Mutations in a minibinder against a Terriglobia M10 metallopeptidase

The target is a peptidase M10 metallopeptidase domain-containing protein from Terriglobia.

Target sequence: MKIGICVLAMTALAGTIPGAEVQYWIAPCANSAETGCKSGDAELAQWAMEAWQAASEGKLKVSRISDKERAAIRIYWATGRDGLYGETRGGDVYVRPDPGQGLTREAVTYLTCVHETGHALGLAHTANFDDIMYNFQYGGDISEYFGRYVRKLERREDIRRYSGISPNDRKRLAAGL

Starting minibinder: MTKEEELKRFLPNFLLRQAVANAEDEEERADIRARFAAVRTLEEAEALYEEAQAEIRERERRRRRRR

Backbone model:
């Protein structure tokens, strides 16, 4: 009995390589007086990563980890009252939450996390006003950019129902940009 | 505050931070902060932001012309 079929089994295993996998870390809100962060903001950053995963339709898997040094994406609460609400350098994301209160503050913090983590995932700015990756240098209606999202929300949990990610953002993510 | 009121409170500060981040030096940042301090409405903040951005675009155009 000749069985030279082990090669086929190894070929089948090679065909199951998963899609892109990204481990991410989120800084604790330990320094709220200097950063403006609140204890719930880590959850907003996590929802932003989950929104990109969902938008990828199985091509991207994200996992939150506790080991900062192993994370490909690191999300920090940044100090400095004059700095941008968000900035990304490679895999390092810096967010300055608005010090205000209420649902709009949470929505803006979430949308900042989505935009900046989009950069960390390799997405560039776009000139398409409907995109989360839209570049404000094109002078579009910044009030409407935030307002269109905020109007959809009646409560914090609605953020999980409305990602803020456009169809064009989704295509660009899938293309590996 | 309502969502709309919160947004109107947020947006002028967002625009200020964007304008300050785009400034070249501390003199320009201080000027931008001083100009925004007089702003009373979102419309005024938007107009001032566009003015600051136009100054940056003009500066960049002048640099390209001098090559």
């Amino acid at each position: 009995m000749k069985i030279g079929i082990c090669v086929l089994a190894m070929t089948a295993l090679a065909g199951t390589i998963p899609g892109a996998e990204v481990q991410y870390w989120i800084a604790p809100c330990a320094n709220s007086a200097e950063t403006g962060c609140k204890s719930g903001d880590a959850e907003l950053a996590q929802w932003a990563m989950e929104a990109w995963q969902a938008a990828s339709e199985g091509k991207l898997k994200v996992s939150r980890i506790s080991d900062k040094e192993r994370a490909a994406i690191r999300i920090y609460w940044a100090t400095g009252r004059d700095g941008l609400y968000g900035e990304t350098r490679g895999g390092d994301v810096y967010v300055r939450p608005d010090p205000g209160q209420g649902l709009t503050r949470e929505a803006v913090t979430y949308l900042t996390c989505v935009h900046e983590t989009g950069h960390a995932l390799g997405l560039a700015h776009t000139a398409n006003f409907d995109d989360i990756m839209y570049n404000f240098q094109y002078g579009g209606d910044i009030s409407e950019y935030f307002g269109r999202y905020v109007r959809k929300l009646e409560r914090r949990e609605d953020i999980r129902r409305y990602s803020g990610i456009s169809p064009n953002d989704r295509k660009r993510l899938a293309a590996g940009l | 505050m309502t969502k709309e009121e919160e947004l109107k409170r947020f947006l002028p500060n967002f625009l200020l931070r964007q304008a300050v981040a785009n400034a070249e030096d501390e003199e320009e940042r201080a000027d931008i902060r001083a100009r925004f301090a007089a702003v009373r409405t979102l419309e005024e903040a938007e107009a001032l932001y566009e003015e600051a951005q136009a100054e940056i675009r003009e500066r960049e155009r002048r640099r390209r012309r001098r090559r």

Every structure and binding outcome here is predicted, and none is measured.

Step 1. We begin with R9E/N13S/E46R, and predicted binding is much weaker than the starting design's. Binder Asn13 hydrogen-bonds to target Tyr85, which the shorter serine only grazes. Arg46 trades an unfavorable position near target Asp141 for a hydrogen bond to target Ser143, while position 9 has no stable contact either way. The lost tyrosine bond is a plausible cause, though not isolated. The starting design remains the parent.

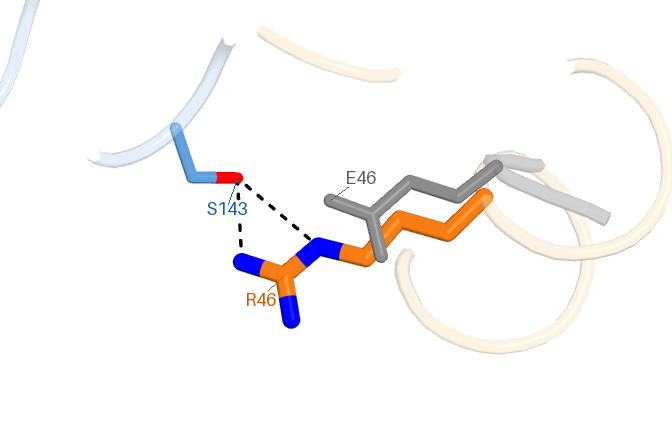
E46R beside target Ser143, with the old side chain gray, the new one orange and target residues blue. The close-ups each come from a single predicted structure, whose polar contacts are dashed; only those that persist from model to model count as bonds in the text.

Step 2. F10L/L42V leaves predicted binding about level. Binder Phe10 lies against target Tyr85, Asp98, Val108 and Phe146; leucine reaches only the aspartate and valine. Val42 gives up a faint touch on target Ser143, and binder Leu11 leaves target Ile142. New hydrogen bonds from binder Glu46 and Glu50 to the target backbone may compensate. The parent stays.

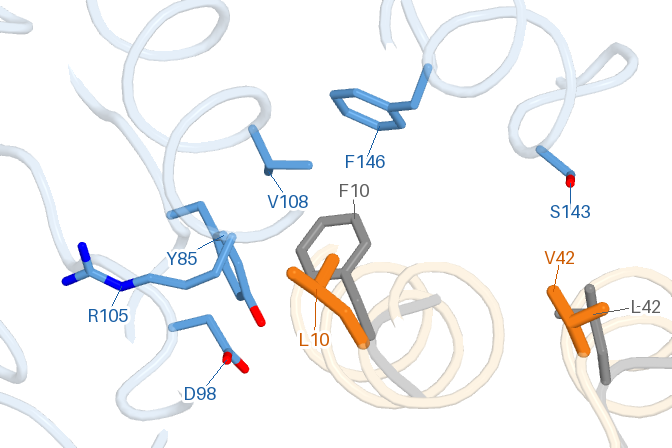
F10L/L42V with target Tyr85, Asp98, Val108, Ser143 and Phe146.

Step 3. K3W/E6H/E46Q is far inferior by the score, and the complex has no reliable model. In the parent, binder Lys3 hydrogen-bonds to the backbone of target Val150 and Leu153, and binder Glu6 to target Thr104. Tryptophan and histidine probably cannot reproduce these bonds at the start of the first helix. Removing the charge near target Asp141 with Gln46 does not rescue the variant.

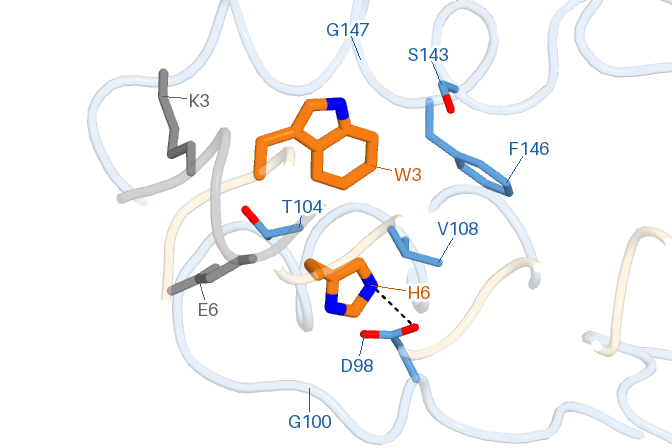
K3W/E6H with target Asp98, Thr104, Val108 and Phe146.

Step 4. F14L/R17Q gives a large predicted loss, with the binder's placement uncertain. Binder Phe14 normally sits among target Tyr85, Phe136, Ile142 and Phe146, a largely aromatic patch that leucine may fill poorly. Binder Arg17, which bonds to the backbone of target Arg81 and rests on target Gly83 and Tyr85, changes too, so we cannot divide the blame.

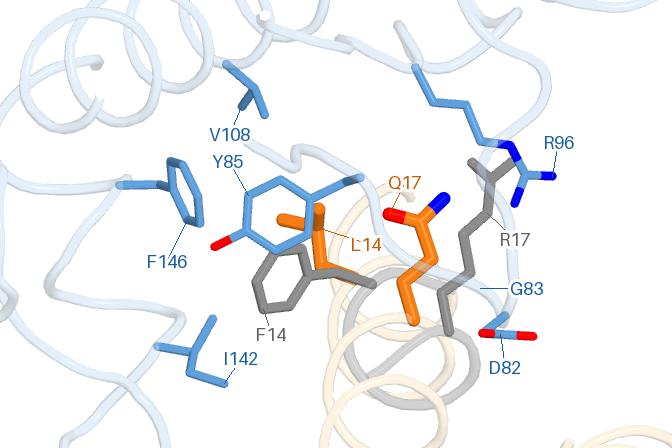
F14L/R17Q with target Gly83, Tyr85, Ile142 and Phe146.

Step 5. With F10S/Q18F, we expect a much weaker binder, and no dependable binding mode emerges. Small, polar serine likely leaves the hydrophobic surface of target Val108 and Phe146 uncovered. Phenylalanine also adds bulk where binder Gln18 only brushes target Leu84 and Phe136.

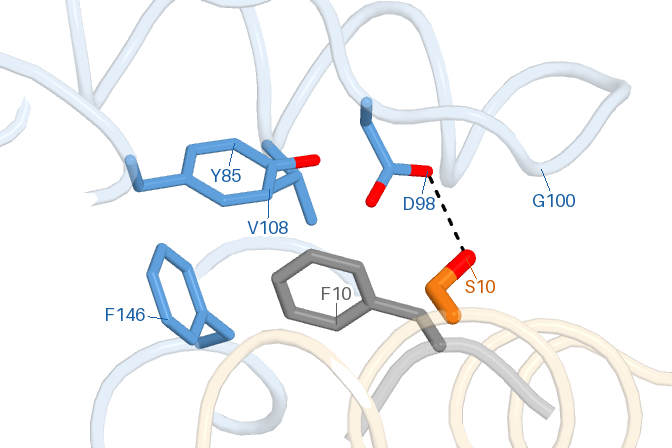
F10S with target Tyr85, Asp98, Val108 and Phe146.

Step 6. Predicted binding is much weaker for N13F/R17G, which cannot be placed with confidence. Phenylalanine cannot make binder Asn13's hydrogen bond to target Tyr85. Glycine removes the side chain lying along target Gly83 and Tyr85, and may loosen the first helix as well.

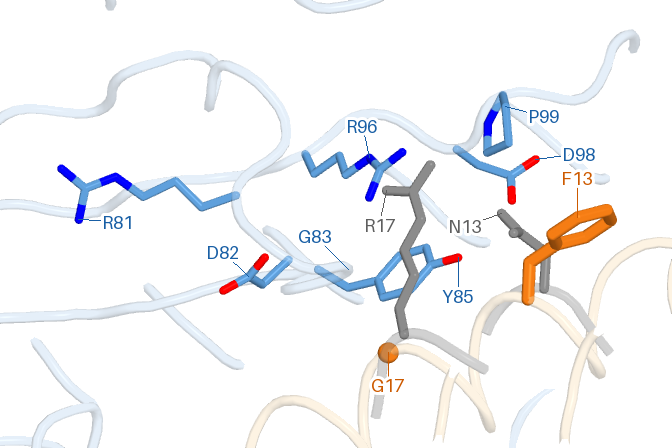
N13F/R17G with target Arg81, Gly83 and Tyr85.

Step 7. F10Y/R17H brings a large predicted loss and an unresolved binding mode. Tyrosine adds a hydroxyl to binder Phe10, which could be costly to bury near target Val108 and Phe146. Histidine, meanwhile, lacks arginine's reach toward the backbone of target Arg81. Either could contribute.

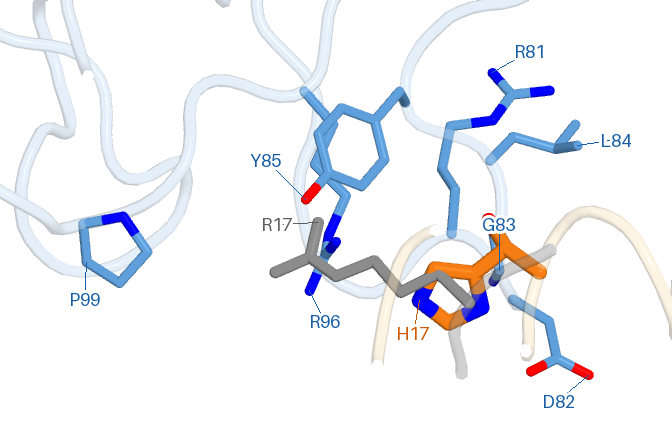
R17H with target Arg81, Gly83, Tyr85 and Arg96.

Step 8. L7I/F14P/Q18L scores as far inferior, without a trustworthy complex. Proline is the natural suspect: it removes binder Phe14's ring from the aromatic patch and a backbone hydrogen bond from the helix. But binder Leu7, against target Thr104, and Gln18, near target Leu84, change alongside it.

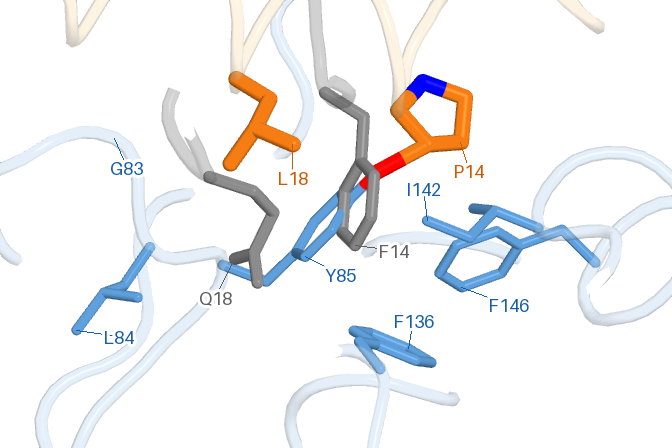
F14P/Q18L with target Leu84, Tyr85, Phe136, Ile142 and Phe146.

Step 9. R17D/L42P is expected to be a weaker binder. Asp17 keeps contact with target Gly83 and forms a salt bridge to target Arg96, but loses arginine's contacts with target Arg81 and Tyr85. Binder Lys3 picks up target Leu103. Pro42 has no lasting target contact and may distort the binder's third helix, which could outweigh the new bridge.

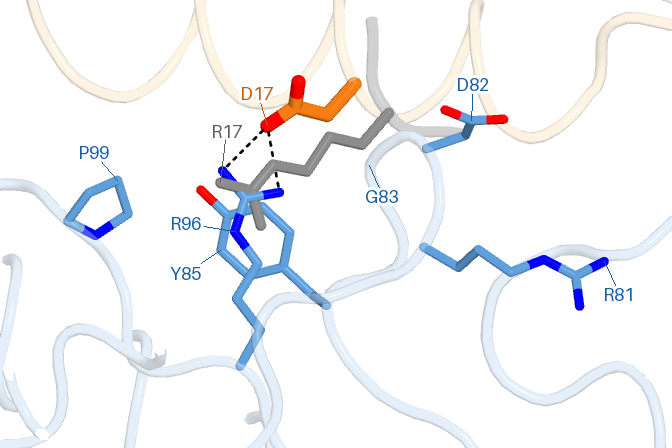
R17D with target Arg81, Gly83, Tyr85 and Arg96.

Step 10. For E6N/F10M/L42F, predicted binding is much weaker and the arrangement is uncertain. Asparagine may be too short for binder Glu6's bonds to target Thr104. Methionine replaces the ring at position 10, although the leucine variant suggests that ring is not indispensable. Phe42 adds bulk at the rim, near target Ser143.

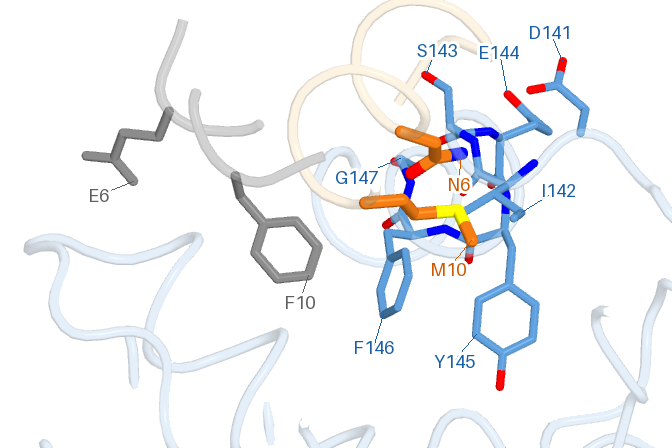
E6N/F10M, laid onto the parent's pose, with target Ile142, Ser143 and Phe146.

Step 11. F14W/V20L is roughly even with the parent by the score. Trp14 meets the same target residues as phenylalanine: Tyr85, Phe136, Ile142 and Phe146. Binder Leu20 rests on target Asp82, which valine scarcely reaches. The patch appears to accept a larger ring, with no evident benefit. We still keep the starting design.

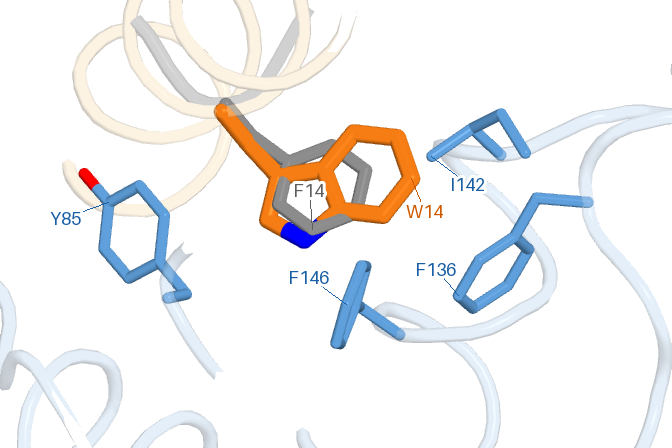
F14W with target Tyr85, Phe136, Ile142 and Phe146.

Step 12. R17E/L42T gives a predicted gain and becomes the parent. Glu17 keeps only the contact with target Gly83, and Thr42 has no stable partner. Elsewhere, binder Lys3 settles against target Leu103, and binder Glu50 bonds to the backbone of target Gly140. Removing a positive charge near target Arg96 may help, though that is not enough in the Asp17/Pro42 variant. The contacts do not fully explain this gain.

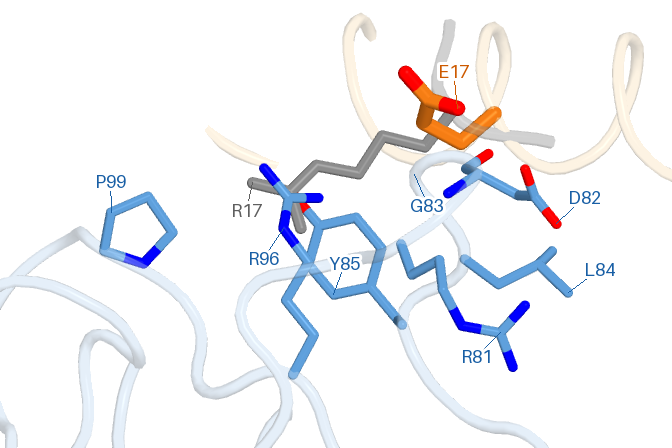
R17E with target Gly83, Tyr85 and Arg96.

Step 13. On this new parent, F10Y/R33W/E50D causes a large predicted loss, with no convincing placement. Tyrosine again puts a hydroxyl into binder Phe10's hydrophobic site. Asp50 may fall short of the target Gly140 backbone, and tryptophan replaces binder Arg33, which here only skims target Asp82. Both Tyr10 variants fare badly, but each carries other mutations.

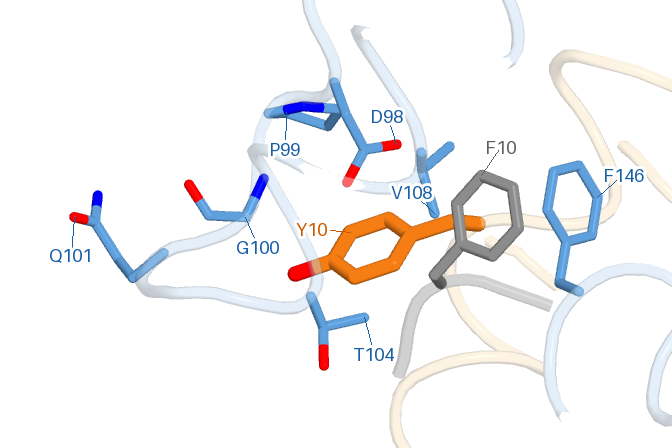
F10Y with target Asp98, Thr104, Val108 and Phe146.

Step 14. K3I/E6N/R9Y is expected to bind much more weakly, and its position on the target is unclear. Isoleucine has no amine for binder Lys3's bonds to the backbone of target Val150 and Leu153. Tyrosine cannot make the salt bridge that binder Arg9 forms with target Asp98 in this parent. Asn6 removes a negative charge near that aspartate, but may also lose contact with target Gln101 and Thr104.

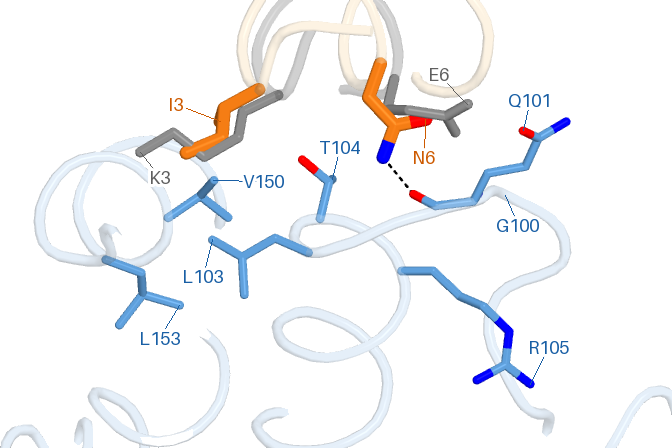
K3I/E6N with target Gln101, Leu103, Thr104, Val150 and Leu153.

Step 15. By the score, L7I/R33F/E50Y is far inferior, and it yields no reliable complex. Isoleucine branches closer to the backbone than binder Leu7 and may sit less well against target Thr104. Tyr50 replaces the glutamate bonded to target Gly140, and Phe33 puts a hydrophobic ring near target Asp82. We cannot separate these effects.

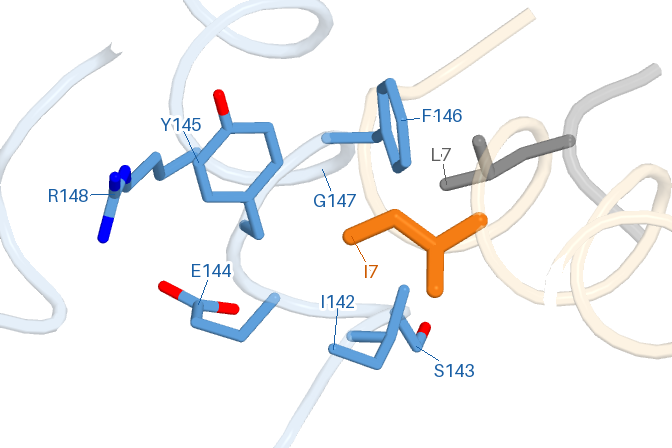
L7I, laid onto the parent's pose, with target Ser143, Phe146 and Gly147.

Step 16. L11S/N13Q/N22M produces a large predicted loss, leaving the binding mode in doubt. Serine probably cannot cover target Ile142 and Ser143 as binder Leu11 does. Glutamine lengthens the side chain bonded to target Tyr85, perhaps spoiling the geometry, and methionine replaces binder Asn22 against target Gln137.

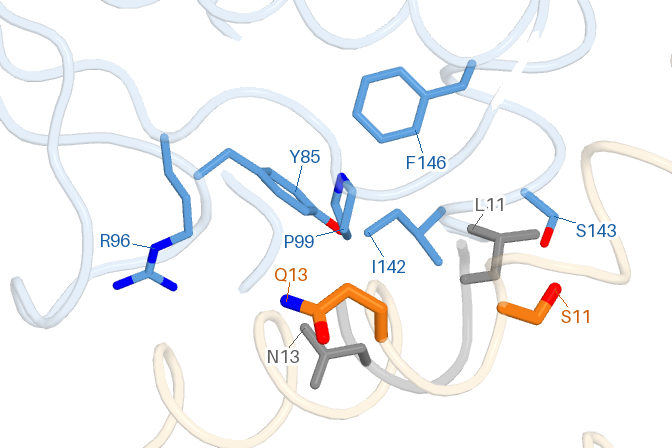
L11S/N13Q with target Tyr85, Ile142, Ser143 and Phe146.

Step 17. With L7F/N13E/E17R, predicted binding is much weaker. Phe7 leaves target Thr104 for target Ser143, Phe146 and Gly147, and Glu13 only grazes target Tyr85. Arg17 regains contact with that tyrosine but brings its charge close to target Arg96. Binder Glu6 shifts to backbone bonds with target Leu103 and Thr104, and binder Arg9 loses its bridge to target Asp98. The new contacts apparently do not repay the lost polar ones and the repulsion.

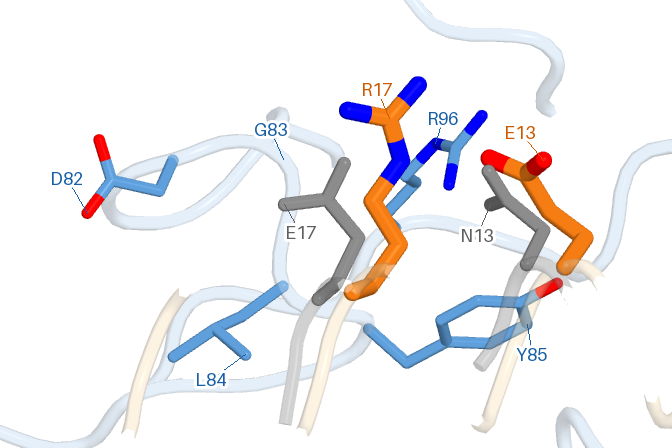
N13E/E17R with target Gly83, Tyr85 and Arg96.

Step 18. E17Q/Q18T/Y49F is superior by the score and is carried forward. Gln17 keeps target Gly83, adds a hydrogen bond to its backbone and contacts target Asp82, where a neutral amide may suit better than an acid. Phe49 exchanges tyrosine's bond to the backbone of target Phe136 for hydrophobic contact with target Phe136 and Ile142. Thr18 largely withdraws from that phenylalanine, and binder Gln53 replaces Asn22 against target Gln137. No mutation earns the credit alone, but Gln17's presence here points toward F14L as the trouble in step 4.

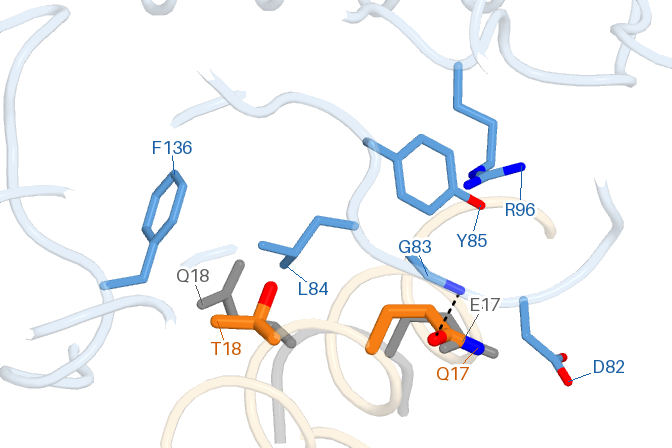
E17Q/Q18T with target Asp82, Gly83, Leu84 and Phe136.

This design is the best overall. It carries R17Q/Q18T/L42T/Y49F relative to the start, has a confidently modelled interface and is expected to be a much stronger binder.

Final minibinder: MTKEEELKRFLPNFLLQTAVANAEDEEERADIRARFAAVRTTEEAEALFEEAQAEIRERERRRRRRR

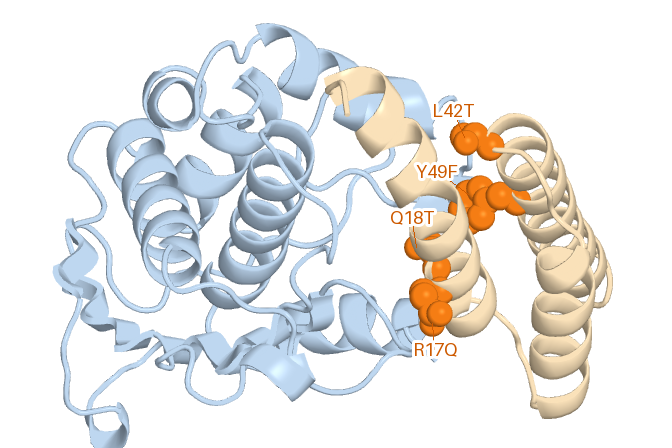
The final complex, with the target pale blue, the binder pale orange and side chains that differ from the start as orange spheres.

So what does this target want? The predictions favor a first helix with a hydrophobic face: an aromatic ring at binder position 14 among target Tyr85, Phe136, Ile142 and Phe146, phenylalanine or perhaps leucine at 10, and leucines at 7, 11 and 15. Around that face they favor specific polar partners: binder Lys3 for the backbone of target Val150 and Leu153, Glu6 beside target Thr104, Arg9 for target Asp98, and Asn13 for target Tyr85.

At binder position 17, glutamine or glutamate accompanies the predicted gains, beside target Gly83. On the third helix, the favored design uses Phe49 to extend the hydrophobic contact, with Glu50, Gln53 and Arg57 meeting the target loop from Gln137 to Gly140.

The predictions argue against proline or glycine within the helices, small or hydroxyl-bearing replacements at binder positions 10 and 11, a smaller side chain at 14, and giving up the hydrogen bonds at 3 and 13. Since every step combines mutations, these preferences remain inferences.